Researcher: One glutamate stands out at this site, exposed on a helix and met by several antibody side chains at once. It belongs to a PRC-barrel domain containing protein from Bradyrhizobium erythrophlei.

Target: MSASSNGDKRGMNILRELHAAEQDLVGRTVVLTDGTAGTIDDVFLDDEHGLRISIRGHEGRWPISTVKHIES

Starting antibody Fv: VH: QVQLVESGGGVVQPGRSLRLSCAASGFNFSYYRMHWVRQAPGKGLEWVAIIHIYGSHKYYADSVKGRFTISRDNSKNTLHLQMNSLRAEDTAIYYCARGLSIGGIGSSGFNLDVWGQGTTVTVSS VL: QSVLTQPPSVSEAPRQRVTISCSGSSSMFLNDGANWYQQFPGKAPKLLIYYNNKRPSGVSDRFSGSKSGTSASLAISGLQSEDEAYYYCAARDSILSTHVFGGGTKLTVL

Computed backbone of the complex, before any changes:
Amino acid sequence: MSASSNGDKRGMNILRELHAAEQDLVGRTVVLTDGTAGTIDDVFLDDEHGLRISIRGHEGRWPISTVKHIES
Amino acid sequence: QVQLVESGGGVVQPGRSLRLSCAASGFNFSYYRMHWVRQAPGKGLEWVAIIHIYGSHKYYADSVKGRFTISRDNSKNTLHLQMNSLRAEDTAIYYCARGLSIGGIGSSGFNLDVWGQGTTVTVSS
Amino acid sequence: QSVLTQPPSVSEAPRQRVTISCSGSSSMFLNDGANWYQQFPGKAPKLLIYYNNKRPSGVSDRFSGSKSGTSASLAISGLQSEDEAYYYCAARDSILSTHVFGGGTKLTVL
Repeated sequence: MSASSNGDKRGMNILRELHAAEQDLVGRTVVLTDGTAGTIDDVFLDDEHGLRISIRGHEGRWPISTVKHIES
Repeated sequence: QVQLVESGGGVVQPGRSLRLSCAASGFNFSYYRMHWVRQAPGKGLEWVAIIHIYGSHKYYADSVKGRFTISRDNSKNTLHLQMNSLRAEDTAIYYCARGLSIGGIGSSGFNLDVWGQGTTVTVSS
Repeated sequence: QSVLTQPPSVSEAPRQRVTISCSGSSSMFLNDGANWYQQFPGKAPKLLIYYNNKRPSGVSDRFSGSKSGTSASLAISGLQSEDEAYYYCAARDSILSTHVFGGGTKLTVL
């Protein structure tokens, strides 16, 4: 497996950030800036907006920047 | 060269346990969510379990919840399924499958793009 | 209990077009869309379509998918004898956090 190259380290840093987001966010209740509310279902990484979330029972993947409030 | 190989199947009596393994090669295993899917003789596909990267989240079908445990060892590129309290209806070919990991709208969830050839579990008295 | 419903079988003549339907509840086909798998007897399944209408590398453009509300559809154009197989739709139930396969559809090329 690739070891210790700068590109490999950058790839591993991105994975650690996604892992942390999954642990911190999935299962928590959120309210978005547009009033949409519910339990965070999953997290995603996309080129334009970075971290996105989905909400159980809702169609869509929202940028994390649209989160107004997070509860446990 | 991307490959998944299941092992650990066999014939066991009801109530007993088995542990399935899946060896991954040809790709960076730690980047991918992994699944188990089973198929009873003459029947369709039934999803069993998913484990996210680094084991952050695990989800199970209702039919196996409380009896089966999915796990992974990223240092050894292996996926496991601990199957306890086996029942006759658990008789099936068990497939290991790779899900998509990171990316845009179509890159996560139930996109099982690599499958093993399966290992057979028979639960009978 | 999450259920995806497919016809048990469909058939059509060579070179024609066939569609296979998949119906689910309102909690499916949301954030992961509809996905389709092909399975030949004795072989592992193969991903054909993901996220409603996207094809993995190496899958012929004769296969296409669509989704409308609680229904998804797989279309196969230019039918060939080697398309004879079982086809499964799949989706995630976003409320139960579970994944579901349809019952499968046997395609016969006449």

How do they meet?

Modeller: Every structure and binding effect here is computed, not measured. Numbering is sequential along each chain, and residues without a chain label are the target's. That glutamate is Glu22, which shares a salt-bridge partner, heavy-chain Arg33, with Asp42. The heavy chain covers the helical face, while the light chain reaches Asp41 and the loop around Gly57.

Researcher: What does heavy-chain Y59D do in CDR-H2?

Modeller: It is predicted to be tolerated. The tyrosine only grazes Val26 and the aspartate finds no lasting partner, so little seems at stake in this pose. The starting design remains the template.

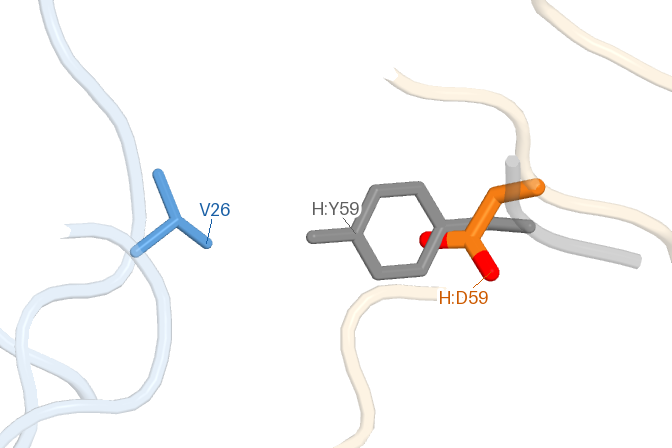
Heavy-chain Y59D near Val26, with the old side chain gray, the new one orange and target residues blue. Dashes in these pictures mark polar contacts in a single prediction; the description keeps to bonds found in a majority of the models.

Researcher: And heavy-chain H52R and H57F in CDR-H2, with light-chain L30A in CDR-L1?

Modeller: Predicted affinity is about the same, so the template stands. The arginine replaces a hydrogen bond to Glu22 with salt bridges to Glu22 and Asp42, and phenylalanine covers Glu22 and Val26 as histidine does. Alanine gives up leucine's packing along Gly57 to Glu59. Gains and losses may cancel.

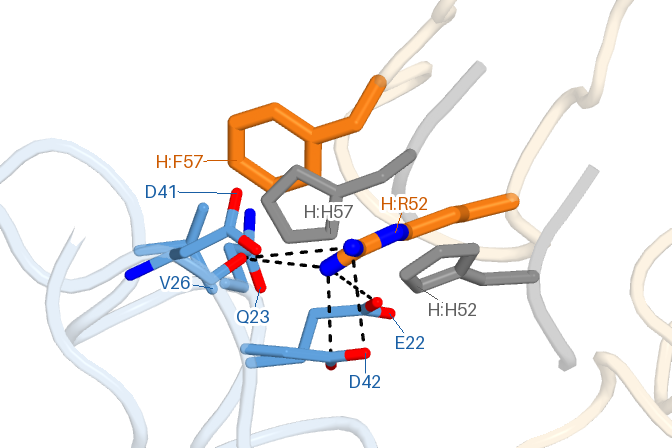
Heavy-chain H52R and H57F with Glu22, Gln23, Val26, Asp41 and Asp42.

Researcher: What about light-chain S97Q in CDR-L3?

Modeller: This candidate is more likely to bind, by the model, and becomes the template. Serine hardly reaches Asp41 or Arg56. The longer glutamine hydrogen-bonds to Asp41 and lies against Arg56, and a neutral amide plausibly suits a spot between opposite charges.

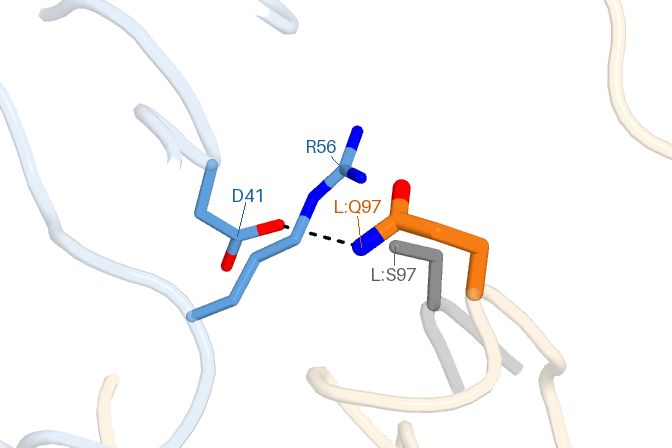
Light-chain S97Q with Asp41 and Arg56.

Researcher: How does heavy-chain G103S fare in CDR-H3?

Modeller: Predicted affinity is essentially unchanged. Glycine brushes Leu18, and serine brushes Leu18 and Leu45 without gaining a hydrogen bond. The template keeps glycine.

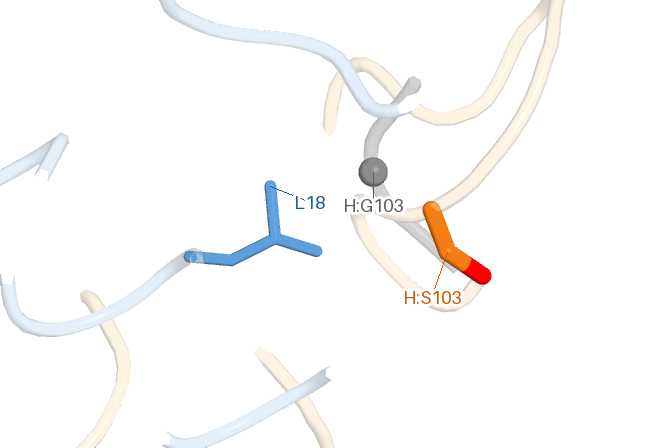
Heavy-chain G103S beside Leu18.

Researcher: Suppose heavy-chain H52Y comes with G99P in CDR-H3.

Modeller: Predicted affinity is much higher, and both enter the template. Tyrosine rests on Glu22 without histidine's hydrogen bond, while proline, like glycine, has no steady target contact. New backbone hydrogen bonds join heavy-chain Ile53 to Glu22 and heavy-chain Gly104 to Leu45, although light-chain Lys67 loses its salt bridge to Glu59. Proline may stiffen the loop favorably, but neither substitution can be credited alone.

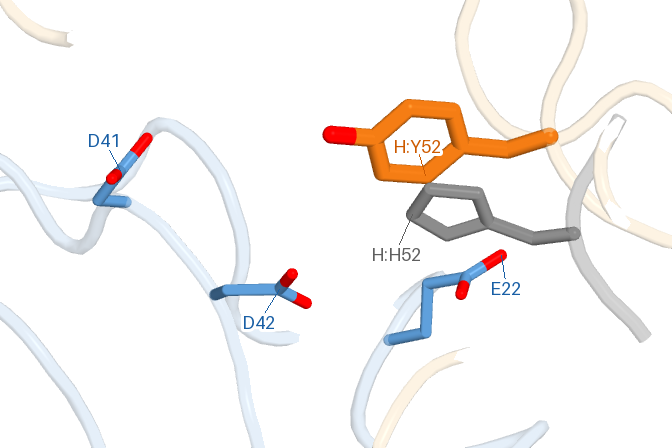
Heavy-chain H52Y with Glu22, Asp41 and Asp42.

Researcher: What follows from heavy-chain R33N in CDR-H1 and S56P in CDR-H2?

Modeller: The pair is predicted to be severely damaging and is dropped. No reliable pose emerges, so new contacts are unknown. Asparagine lacks the charge that bridges Glu22 and Asp42, and proline lacks the hydroxyl that bonds to Glu22. Either loss could matter.

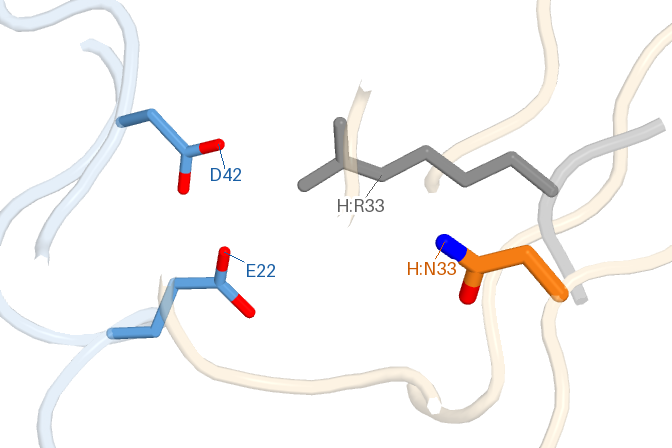
Heavy-chain R33N with Glu22 and Asp42.

Researcher: Take heavy-chain Y59W with light-chain S94A and Q97Y, both in CDR-L3.

Modeller: That candidate is far less likely to bind, by the model, and its placement is uncertain. In the template, heavy-chain Tyr59 now hydrogen-bonds to Arg56, light-chain Ser94 to the Gly57 backbone, and light-chain Gln97 to Asp41. Disturbing these together, with larger rings that might crowd the site, could explain it. The template stays.

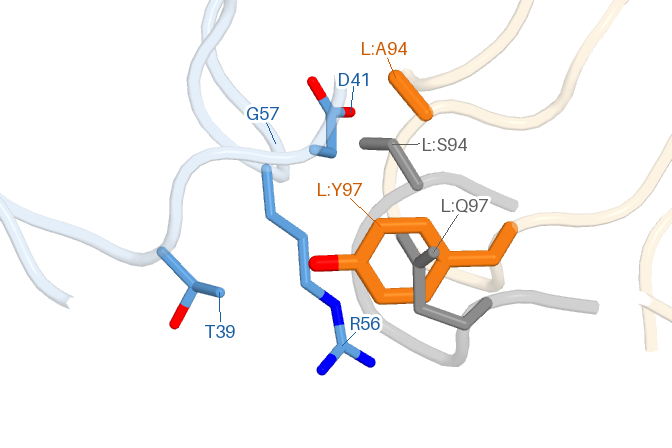
Light-chain Q97Y and S94A with Thr39, Asp41, Arg56 and Gly57.

Researcher: And light-chain R92M alone, in CDR-L3?

Modeller: Predicted affinity is much lower, so arginine stays. Its salt bridge to Asp41 gives way to a glancing methionine contact, and the returning bridge from light-chain Lys67 to Glu59 does not compensate. Asp41 appears to need a positive partner here, beyond mere side-chain length.

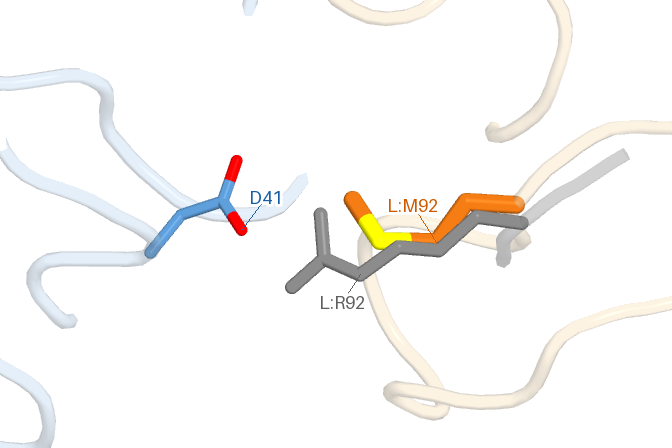
Light-chain R92M beside Asp41.

Researcher: What does heavy-chain S108N bring to CDR-H3?

Modeller: It is predicted to be tolerated, without displacing the template. Serine skims Asp42, Phe44 and Arg61, whereas asparagine packs against Phe44 and hydrogen-bonds to Asp42 and the Val43 backbone. The cost of stripping water from those polar groups may offset the new bonds.

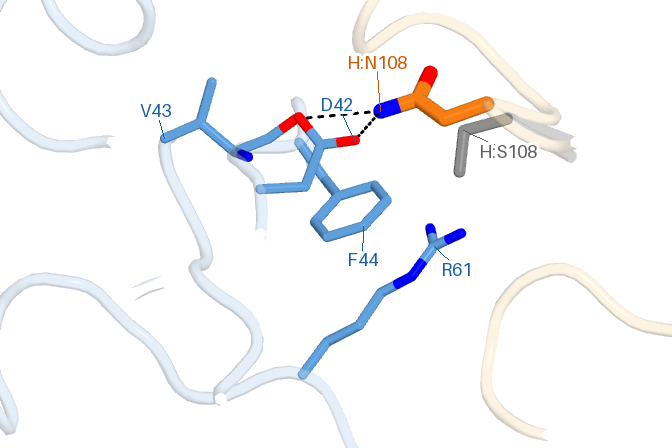
Heavy-chain S108N with Asp42, Val43, Phe44 and Arg61.

Researcher: How about heavy-chain I53V and Y54Q in CDR-H2, together with G103S?

Modeller: The combination is predicted to be advantageous and becomes the template. Valine keeps isoleucine's contact with His19 but loses those with Glu22. Glutamine settles against His19 and Gln23, where tyrosine only grazes His19. Heavy-chain Ser103 now hydrogen-bonds to Glu22 and, through its backbone, to His19, while heavy-chain Ser56 releases Glu22. Since G103S alone makes no difference on an earlier template, its new bonds may depend on the surrounding substitutions.

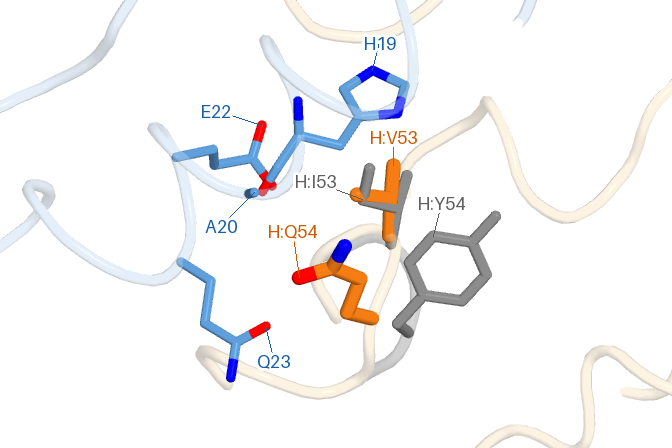
Heavy-chain I53V and Y54Q with His19, Ala20, Glu22 and Gln23.

Researcher: What happens with heavy-chain Y31R in CDR-H1, heavy-chain G106W in CDR-H3 and light-chain L30I?

Modeller: Predicted affinity is far lower, and none is kept. Arginine retains tyrosine's contacts with Leu15 and His19, isoleucine adds Glu59 to leucine's loop contacts, and tryptophan only skims Phe44 and Arg61. Heavy-chain Ile105 leaves Leu18, perhaps because replacing glycine reshapes the loop. The contacts alone hardly explain so large a drop.

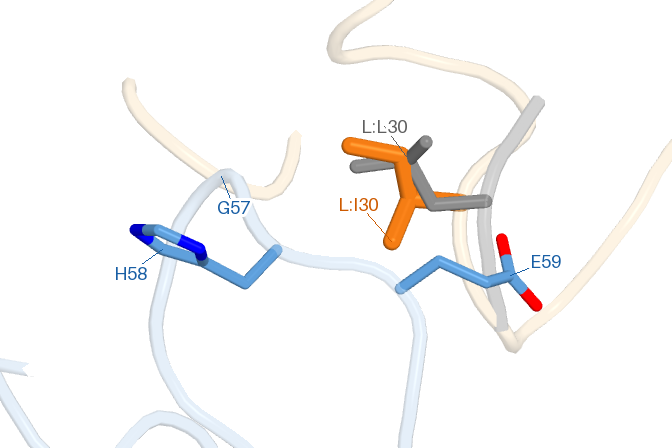
Light-chain L30I with Gly57, His58 and Glu59.

Researcher: And heavy-chain Y59K with light-chain I95N in CDR-L3?

Modeller: By the model, this candidate is less likely to bind, so the template holds. Lysine replaces the hydrogen bond to Arg56 with a nearby positive charge, probably a repulsion. Asparagine trades packing on Gly57 for a bond to its backbone. Heavy-chain Ile105 also loses Leu15 and Leu18, so the cause is not isolated.

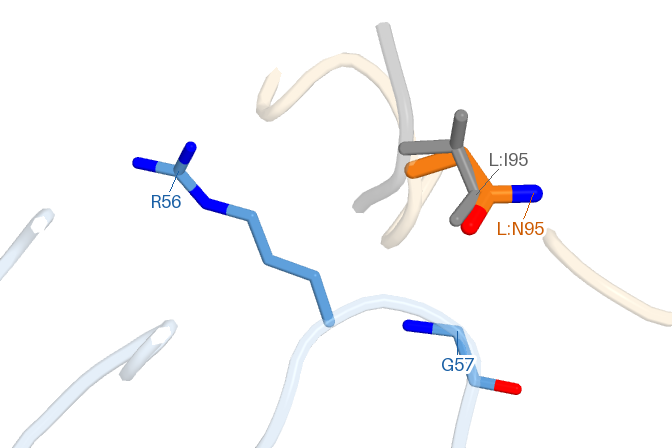
Light-chain I95N with Arg56 and Gly57.

Researcher: What of heavy-chain H57M with S108A?

Modeller: They are predicted to be damaging and are left out. Methionine adds Glu22 to histidine's contact with Val26, and alanine sits more closely on Phe44 than serine does. These added contacts do not account for the decline.

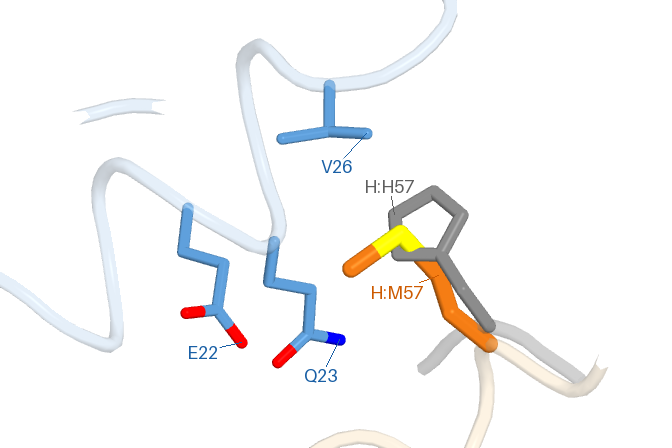
Heavy-chain H57M with Glu22, Gln23 and Val26.

Researcher: And heavy-chain S108T?

Modeller: The candidate is about as likely to bind as the template, by the model, so serine remains. Threonine packs against Phe44, plausibly through its extra methyl group, but as with asparagine, closer contact brings no evident benefit.

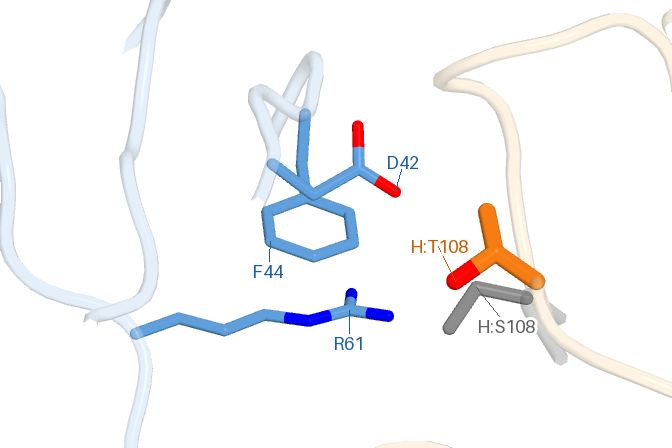
Heavy-chain S108T with Asp42, Phe44 and Arg61.

Researcher: How do heavy-chain Y31V and Y52F fare with light-chain N31I in CDR-L1?

Modeller: Predicted affinity is lower, and the template is retained. Valine keeps His19 but loses Leu15, and phenylalanine adds Val26 to the Glu22 contact. Isoleucine abandons asparagine's hydrogen bond to the Gly60 backbone and lies on Asp41, Asp42, Phe44 and Ser54. A hydrocarbon against those carboxylates may be costly, though heavy-chain Tyr59 also loses its bond to Arg56.

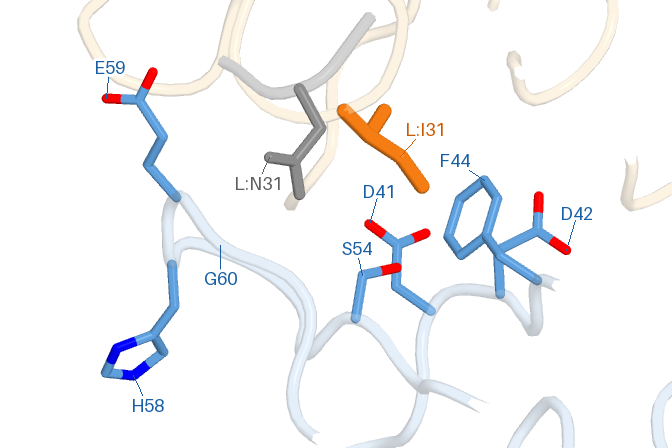
Light-chain N31I with Asp41, Asp42, Phe44, Ser54, His58, Glu59 and Gly60.

Researcher: Which design is best overall?

Modeller: The one carrying heavy-chain H52Y, I53V, Y54Q, G99P and G103S with light-chain S97Q. Its predicted affinity is much higher than the starting design's, and its interface is modelled with confidence.

Final design: VH: QVQLVESGGGVVQPGRSLRLSCAASGFNFSYYRMHWVRQAPGKGLEWVAIIYVQGSHKYYADSVKGRFTISRDNSKNTLHLQMNSLRAEDTAIYYCARPLSISGIGSSGFNLDVWGQGTTVTVSS VL: QSVLTQPPSVSEAPRQRVTISCSGSSSMFLNDGANWYQQFPGKAPKLLIYYNNKRPSGVSDRFSGSKSGTSASLAISGLQSEDEAYYYCAARDSILQTHVFGGGTKLTVL

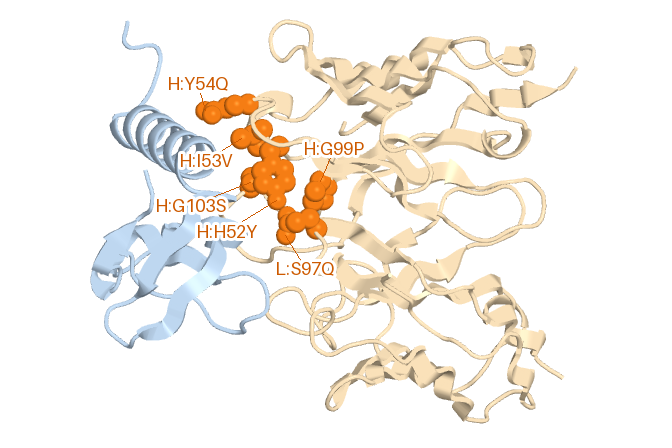
The whole final complex, with the target pale blue, the binder pale orange and side chains that differ from the start as orange spheres.

Researcher: So what does this target want from a binder?

Modeller: The predictions favor arginines facing its acidic residues: light-chain Arg92 at Asp41 and, less directly shown, heavy-chain Arg33 at Glu22 and Asp42. They also favor glutamine at light-chain 97, between Asp41 and Arg56.

On the helical face, the favored combination is heavy-chain Tyr52 against Glu22, Val53 and Gln54 against His19, and a small hydrogen-bonding Ser103. Heavy-chain Pro99 accompanies a CDR-H3 that bonds to the Leu45 backbone and lays Ile105 on Leu15, Leu18 and Leu45. Heavy-chain 108 accepts serine, asparagine or threonine.

The clearest thing to avoid is removing the charge at light-chain 92. Combined substitutions also caution against lysine beside Arg56, bulk at heavy-chain 106, and losing the hydrogen bonds to Arg56, Gly57 and Gly60.